A phenylalanine on one of the target's strands, joined by an isoleucine and a cysteine, forms a nonpolar patch in a site otherwise dotted with acidic and small residues. The target is a (2Fe-2S)-binding protein from Actinomycetes, possibly a single domain of it, and the binder is a 119-residue nanobody.

Target sequence: MTAEAIRVARTDATGNTVLEVEIYGSTHVLDWPPGKKLLDVLLDAGIDAPYVCRESACATCICSVKSGQTRMLMNESLIDSEVADGFTLACQTLPESDRVQIFFDG

Starting nanobody: EVQLVESGGGLVQPGGSLRLSCAASGRTDYINSMGWFRQAPGQEREFVALIVLKDEKTDYSDSAKGRFTISRDNAKNTVYLQMNSLKPEDTGVYFCAAIVLYRNARWYWGQGTQVTVSS

Structure prediction before any mutation:
Amino acid sequence: MTAEAIRVARTDATGNTVLEVEIYGSTHVLDWPPGKKLLDVLLDAGIDAPYVCRESACATCICSVKSGQTRMLMNESLIDSEVADGFTLACQTLPESDRVQIFFDG
Amino acid sequence: EVQLVESGGGLVQPGGSLRLSCAASGRTDYINSMGWFRQAPGQEREFVALIVLKDEKTDYSDSAKGRFTISRDNAKNTVYLQMNSLKPEDTGVYFCAAIVLYRNARWYWGQGTQVTVSS
């Protein structure tokens, strides 16, 4: 039996981003719909990602973008150089590429 | 590496106050945020308060709002938690945390300081 082993998501227009998240020593592969915040994707999948507020400026949800592109809806806790170095707020993060790889130390 | 040392815990009656301190040392250049978490016996560690060092923006758990204040010493990598109107539910080990942004986002933790609120 042969089947497409990996869903390929598209940014912005028509499909879901492929999210790979490493957290608590485990790796998860999830569909990440455009417009859905990273934290919500993780929690809806039953992954106990760190967070405090479900609002716009939650510093406890900081994670590392290891590959792919993202953007934040709001950012009040990371400076520009930290964003350039690949850090993002999961509670504010949206996908901008076909695949995104995320790391939580948590 | 970052080392965090807490102090200021103790025994207090309900309605009382305590001030916790946390001093950060080591590679402190990349600390983005510092804060406090607590853990009661048989419970998971829960968020209390956080301060972003660059602009001193703060965030609090619902249980801490209005009673606890996080602040920092402008000249040092030291943060404080002023705890007022303490309740028995505040009993637990209070851990200082630092979020360090160097290559990866990493959390560093102190050893904890015991806070006991007993009638």

Residues are numbered sequentially along each chain, not by an antibody scheme. All structures and the effect of every edit are computed predictions, not measurements.

At the start, the binder's CDR3 covers target I62, C63 and F87 and reaches D105. CDR1 meets target S77 and E82, CDR2 lies along E76, S77 and I79, and the framework touches target V52. Each round edits the incumbent, the best design so far, and is compared with it.

Round 1 makes I99L in CDR3, where the isoleucine rests against target A59. The resulting complex is predicted to be less tight than the incumbent's. The variant has no reliable placement on the target. Leucine is the same size as isoleucine but branches farther from the backbone, so shape may matter here.

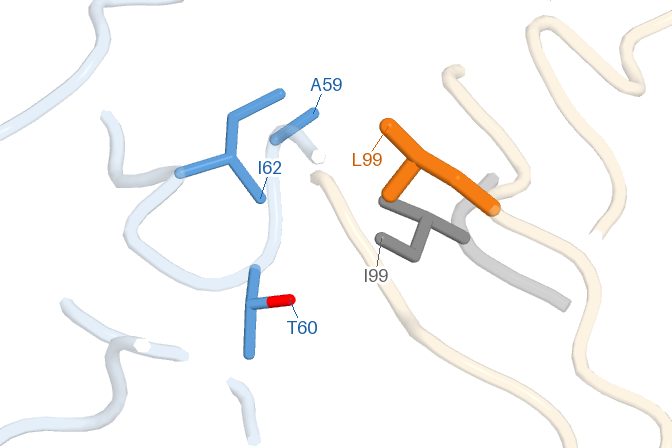
The I99L edit near target A59, T60 and I62, with the old side chain gray, the new one orange and target residues blue. Dashes in these pictures mark polar contacts in a single prediction; the text counts only contacts that most of the models share.

Round 2 makes W107N in CDR3. The tryptophan lies against target T60 and hydrogen-bonds through its backbone to target D105. In the prediction, the variant performs far worse than the incumbent. Its position is unresolved, and a plausible reason is that nothing else in this sequence compensates for the lost ring.

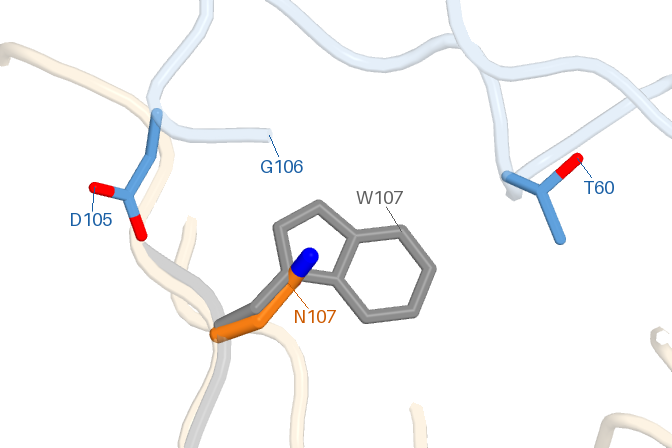
The W107N variant laid onto the earlier design's pose, with target T60, D105 and G106.

Round 3 pairs W107N with A105P. Binder A105 touches target I62, C63 and F87, and its backbone hydrogen-bonds to S64. With both edits, the binder is expected to bind far worse. Again no dependable pose emerges, so proline does not make up for the tryptophan substitution.

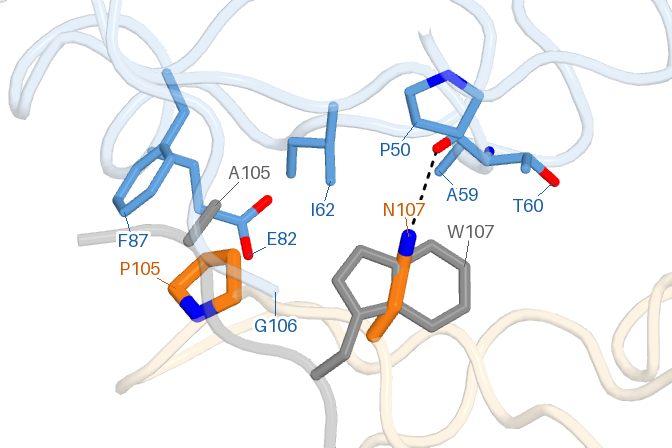
A105P and W107N, with target residues including T60, I62 and F87.

Round 4 combines N32R, D55R and A105P. In CDR1, N32 hydrogen-bonds to target E82 and the S77 backbone. In CDR2, D55 only grazes target E76, while A105 sits on the nonpolar patch. Predicted binding is reduced. With an uncertain pose and simultaneous changes, no single edit can be blamed.

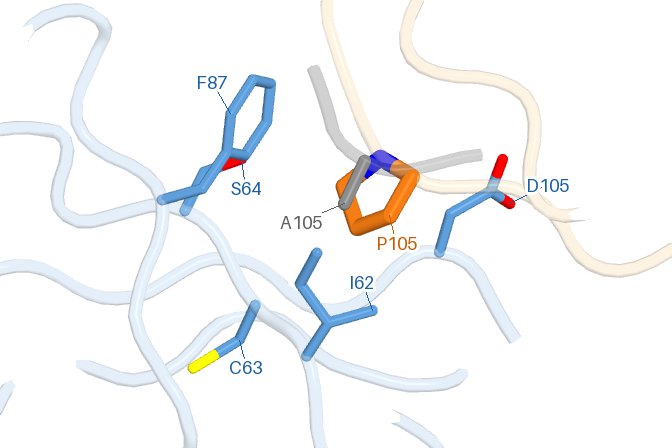
The A105P edit, with target I62, C63, S64 and F87.

Round 5 combines D55R, A105P and W107N, replacing the binder residues that meet target E76, the nonpolar patch and T60, respectively. The modelled complex is tighter than the incumbent's, and all three edits carry forward. Binder R55 lies against target E76 and hydrogen-bonds to the L78 backbone. P105 keeps the nonpolar contacts but, lacking an amide hydrogen, gives up the bond to target S64. N107 retains the backbone bond to target D105 and leaves T60.

Only D55R separates this variant from round 3, so it makes the difference in this background, probably by replacing a negative charge with a positive one beside a glutamate. Whether the other two edits help is not established.

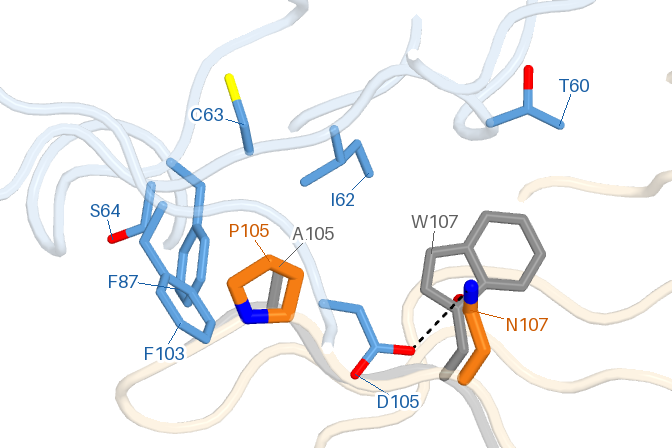
A105P and W107N, with target residues including T60, I62, C63, F87 and D105.

Round 6 makes N32R alone, replacing the asparagine that bonds to target E82 and the S77 backbone. The variant is predicted to perform far better and becomes the incumbent. R32 keeps the S77 bond, lies along E82 and forms a salt bridge with it. The pose also shifts: framework F37 gains target V52 and C58, and F47 gains C58. Meanwhile binder V52, K54 and R55 lose their hold on target S77, I79 and the L78 backbone, respectively.

The charge pair and the new framework packing probably both contribute. The same edit was part of the weaker round 4 variant, so its value appears to depend on the surrounding sequence.

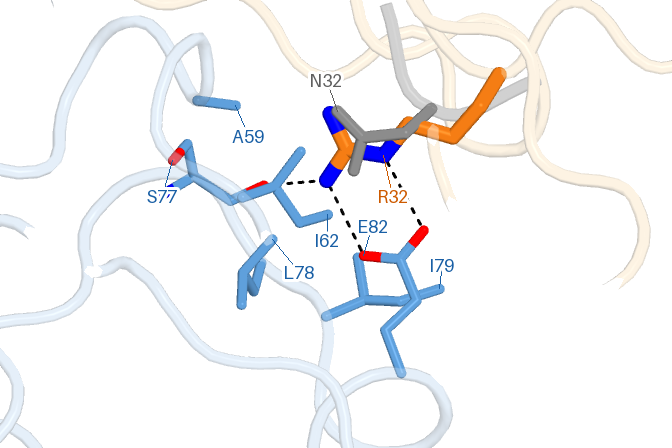
The N32R edit, with target residues including S77, L78, I79 and E82.

Round 7 makes R32H, replacing the arginine paired with target E82. With histidine, the binder is expected to bind far worse. H32 still hydrogen-bonds to E82 and the S77 backbone, but the salt bridge is gone. Binder I99 loses target I62, although L101 gains it and F37 and N107 gain T60. A shorter, mostly neutral side chain seems a poor substitute for arginine beside this glutamate.

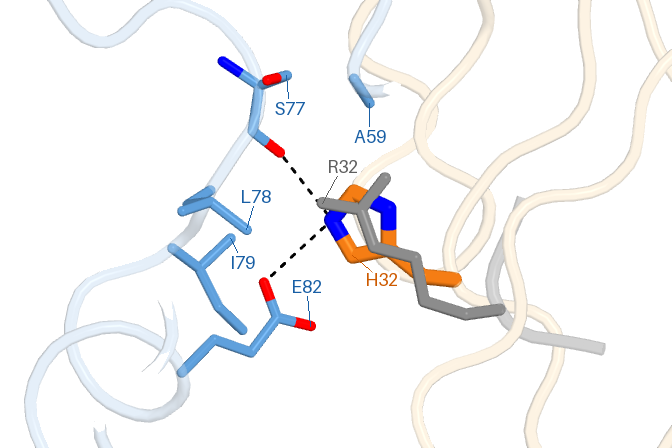
The R32H edit, with target residues including S77, I79 and E82.

Round 8 combines I99V, N104R and N107Q in CDR3. In the incumbent, I99 touches target A59 and I62, and N107 hydrogen-bonds to the T60 backbone. N104 bonds to target S64 and K66 and lies against F103 and D105. Computed binding is greatly reduced, and the variant cannot be placed reliably. An arginine near target K66 could be repelled, but the edits cannot be separated.

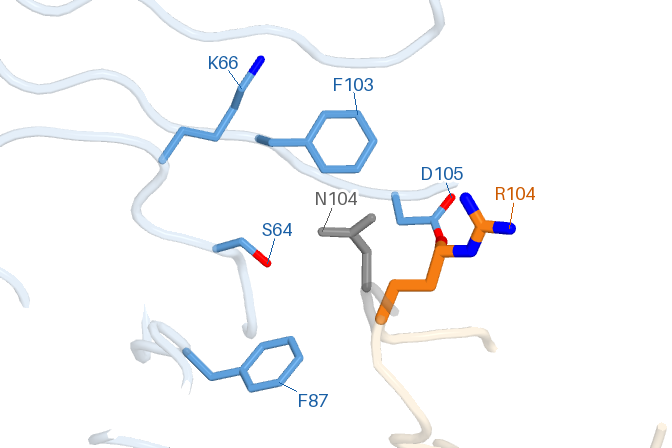
The N104R edit, with target S64, K66, F87, F103 and D105.

Round 9 makes N104D alone, at the asparagine bonded to target S64 and K66. The complex is predicted to be far less tight than the incumbent's. D104 keeps the S64 bond and the contacts with target F103 and D105, but loses the K66 bond despite its complementary charge. Placing a carboxylate against target D105 is a likely cost, and it seems to outweigh the easing of a repulsion elsewhere, between binder D59 and target E76.

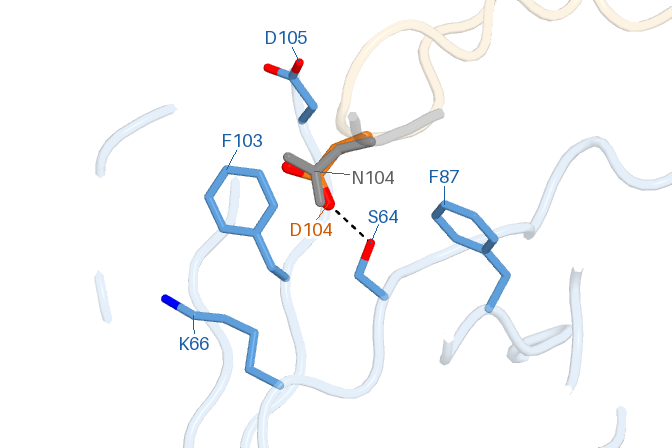
The N104D edit, with target S64, K66, F103 and D105.

Round 10 combines I99V, P105K and N107A. These replace the binder residues touching target A59 and I62, the nonpolar patch, and the T60 backbone, respectively. The variant performs far worse in the prediction and has no trustworthy pose. A lysine on the nonpolar patch is chemically suspect, though either smaller side chain could also be responsible.

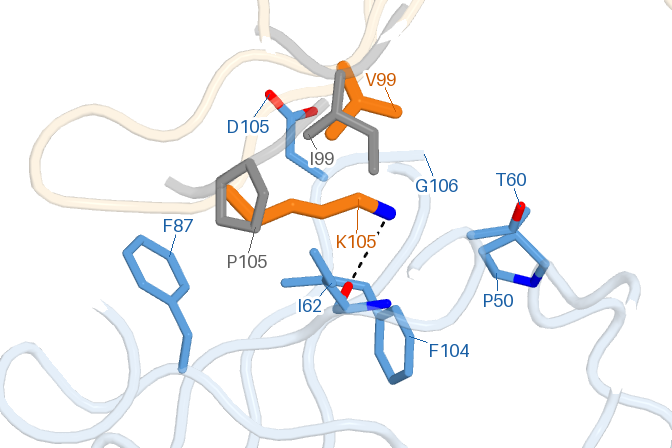
P105K and I99V, with target residues including T60, I62 and F87.

Round 11 makes V52I and D59R in CDR2. Binder V52 only brushes target S77, and D59 sits near the similarly charged target E76. With these edits, the binder is expected to bind better, and both carry forward. I52 now rests against S77. R59 lies along E76 and hydrogen-bonds to its backbone, while binder K57 loses its own bond to that backbone. Fuller packing and relief of repulsion are both plausible causes, and neither edit is tested alone.

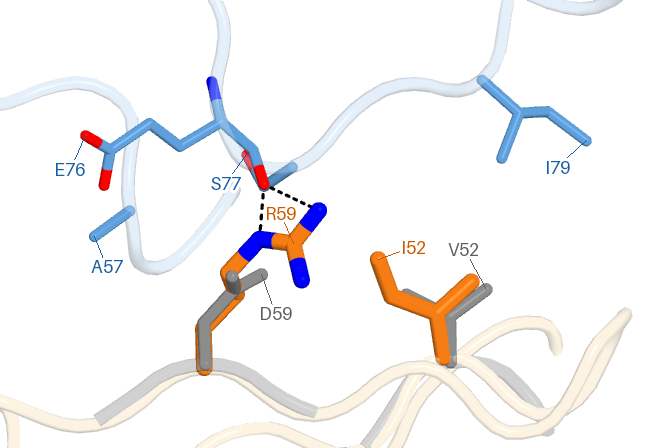
D59R and V52I, with target A57, E76, S77 and I79.

Round 12 makes L101I in CDR3, where the leucine touches target E82 and F87. Predicted binding is about unchanged, and the incumbent stays. I101 keeps F87 and loses E82, against which binder R32 now packs. Either isomer apparently supplies enough nonpolar surface for the phenylalanine.

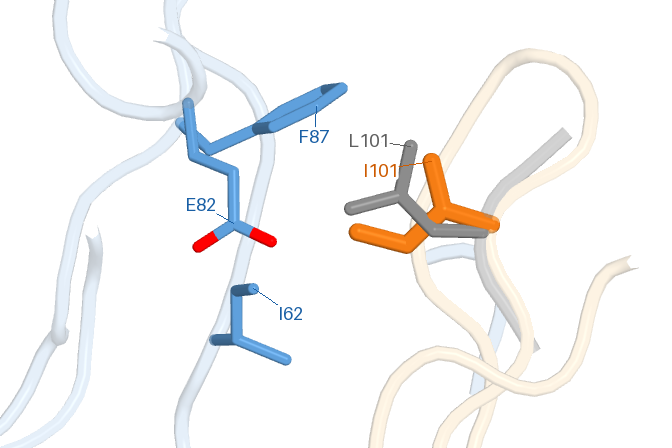
The L101I edit, with target I62, E82 and F87.

Round 13 makes P105M, replacing the proline seated on target I62, C63 and F87. The modelled complex is less tight than the incumbent's. M105 keeps I62 and F87 but exchanges C63 for E82. Binder I99 loses target I62, and L101 loses E82. The longer, flexible side chain may crowd its CDR3 neighbors where a compact one fits.

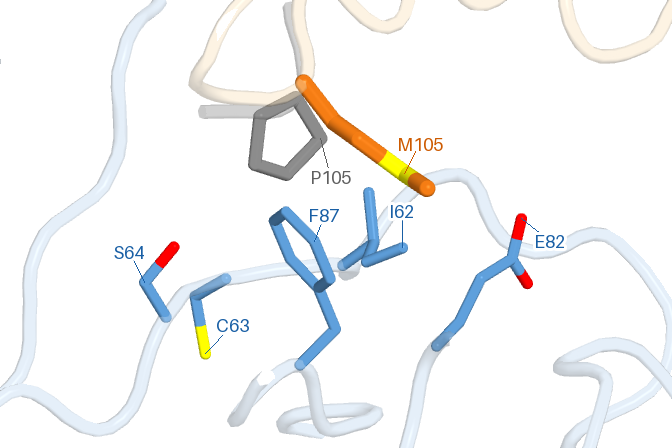
The P105M edit, with target I62, C63, S64, E82 and F87.

Round 14 makes R32V, replacing the arginine that engages target E82 and the S77 backbone. The variant is predicted to perform worse than the incumbent. V32 scarcely reaches E82 and forms neither polar interaction. Binder F37 and W109 gain target T60, but R106 loses its packing against target D105 and N107 its bonds to G106. The missing charge pair is again a likely cause. The contacts do not explain why the drop is milder than with histidine, which was tested on an earlier incumbent.

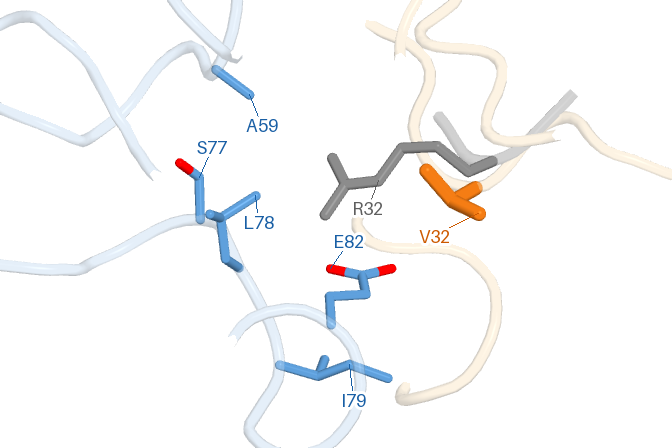
The R32V edit, with target residues including S77, I79 and E82.

Round 15 combines R59F, L101V and P105D. Binder R59 engages target E76, L101 touches E82 and F87, and P105 covers the nonpolar patch. With these edits, the binder is expected to bind far worse, and no credible pose is found. Burying an aspartate would be costly, phenylalanine cannot replace arginine's hydrogen bond, and valine has less reach, but their shares are unknown.

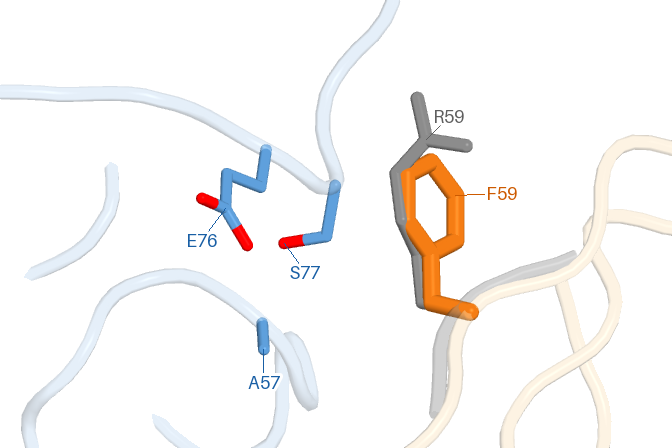
The R59F variant laid onto the earlier design's pose, with target A57, E76 and S77.

Round 16 makes R106K in CDR3, where the arginine lies against target D105 and forms a salt bridge with it. Computed binding is about the same, and the incumbent is kept. K106 holds the contact without the salt bridge, and binder N107 gains packing against target G106. A nearby positive charge may be sufficient here.

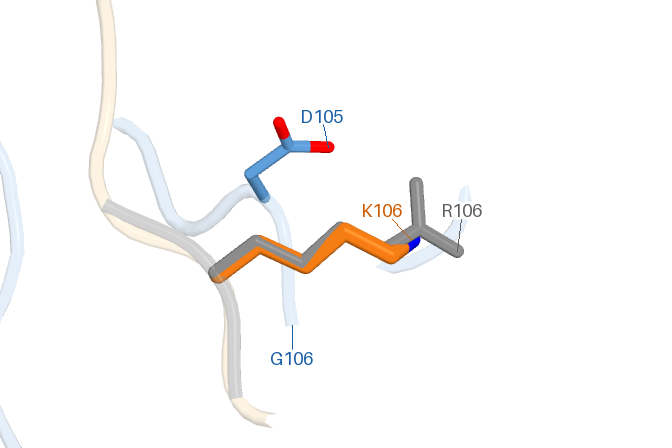
The R106K edit, with target D105 and G106.

The best design overall is the round 11 variant, carrying N32R, V52I, D55R, D59R, A105P and W107N. It is predicted to bind far better than the starting nanobody, and its interface is modelled with confidence.

Final nanobody: EVQLVESGGGLVQPGGSLRLSCAASGRTDYIRSMGWFRQAPGQEREFVALIILKREKTRYSDSAKGRFTISRDNAKNTVYLQMNSLKPEDTGVYFCAAIVLYRNPRNYWGQGTQVTVSS

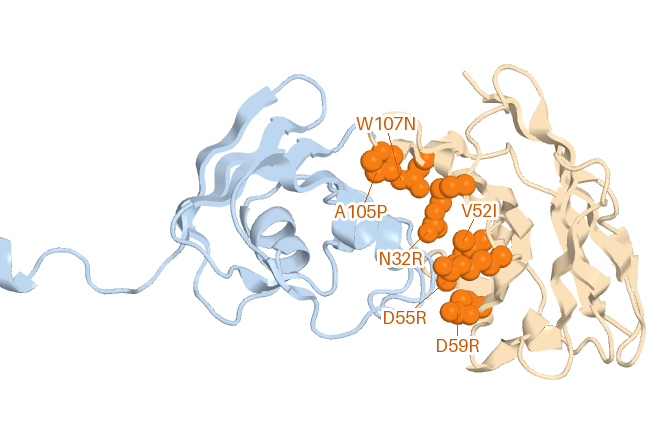
The whole final complex, with the target pale blue, the binder pale orange and side chains that differ from the start as orange spheres.

Against this target, the predictions favor positive charges facing the acidic residues, arranged around a closely fitted nonpolar center. The clearest preference is for arginine at binder position 32, pairing with target E82 and bonding to the S77 backbone. Near target E76, the favored designs have arginine instead of aspartate at binder positions 55 and 59, although R55 is not among the final contacts and R59 arrives together with I52. Either arginine or lysine serves at binder position 106, beside target D105.

Over target A59, I62, C63 and F87, the predictions favor isoleucine at binder position 99, leucine or isoleucine at 101, and a compact residue such as proline at 105. Neutral asparagine suits position 104, between target S64, K66 and D105. Binder N107 bonds to the target backbone in the final pose, while framework F37, F47 and W109 cover the loop around target V52 and C58.

The predictions argue against histidine or valine at binder position 32, leucine at 99, aspartate at 104 and methionine at 105. Charged residues at 105 also look unfavorable, though they appear only alongside other edits. Replacing W107 is tolerated only in designs that also carry D55R, so it should not be assumed safe in another background.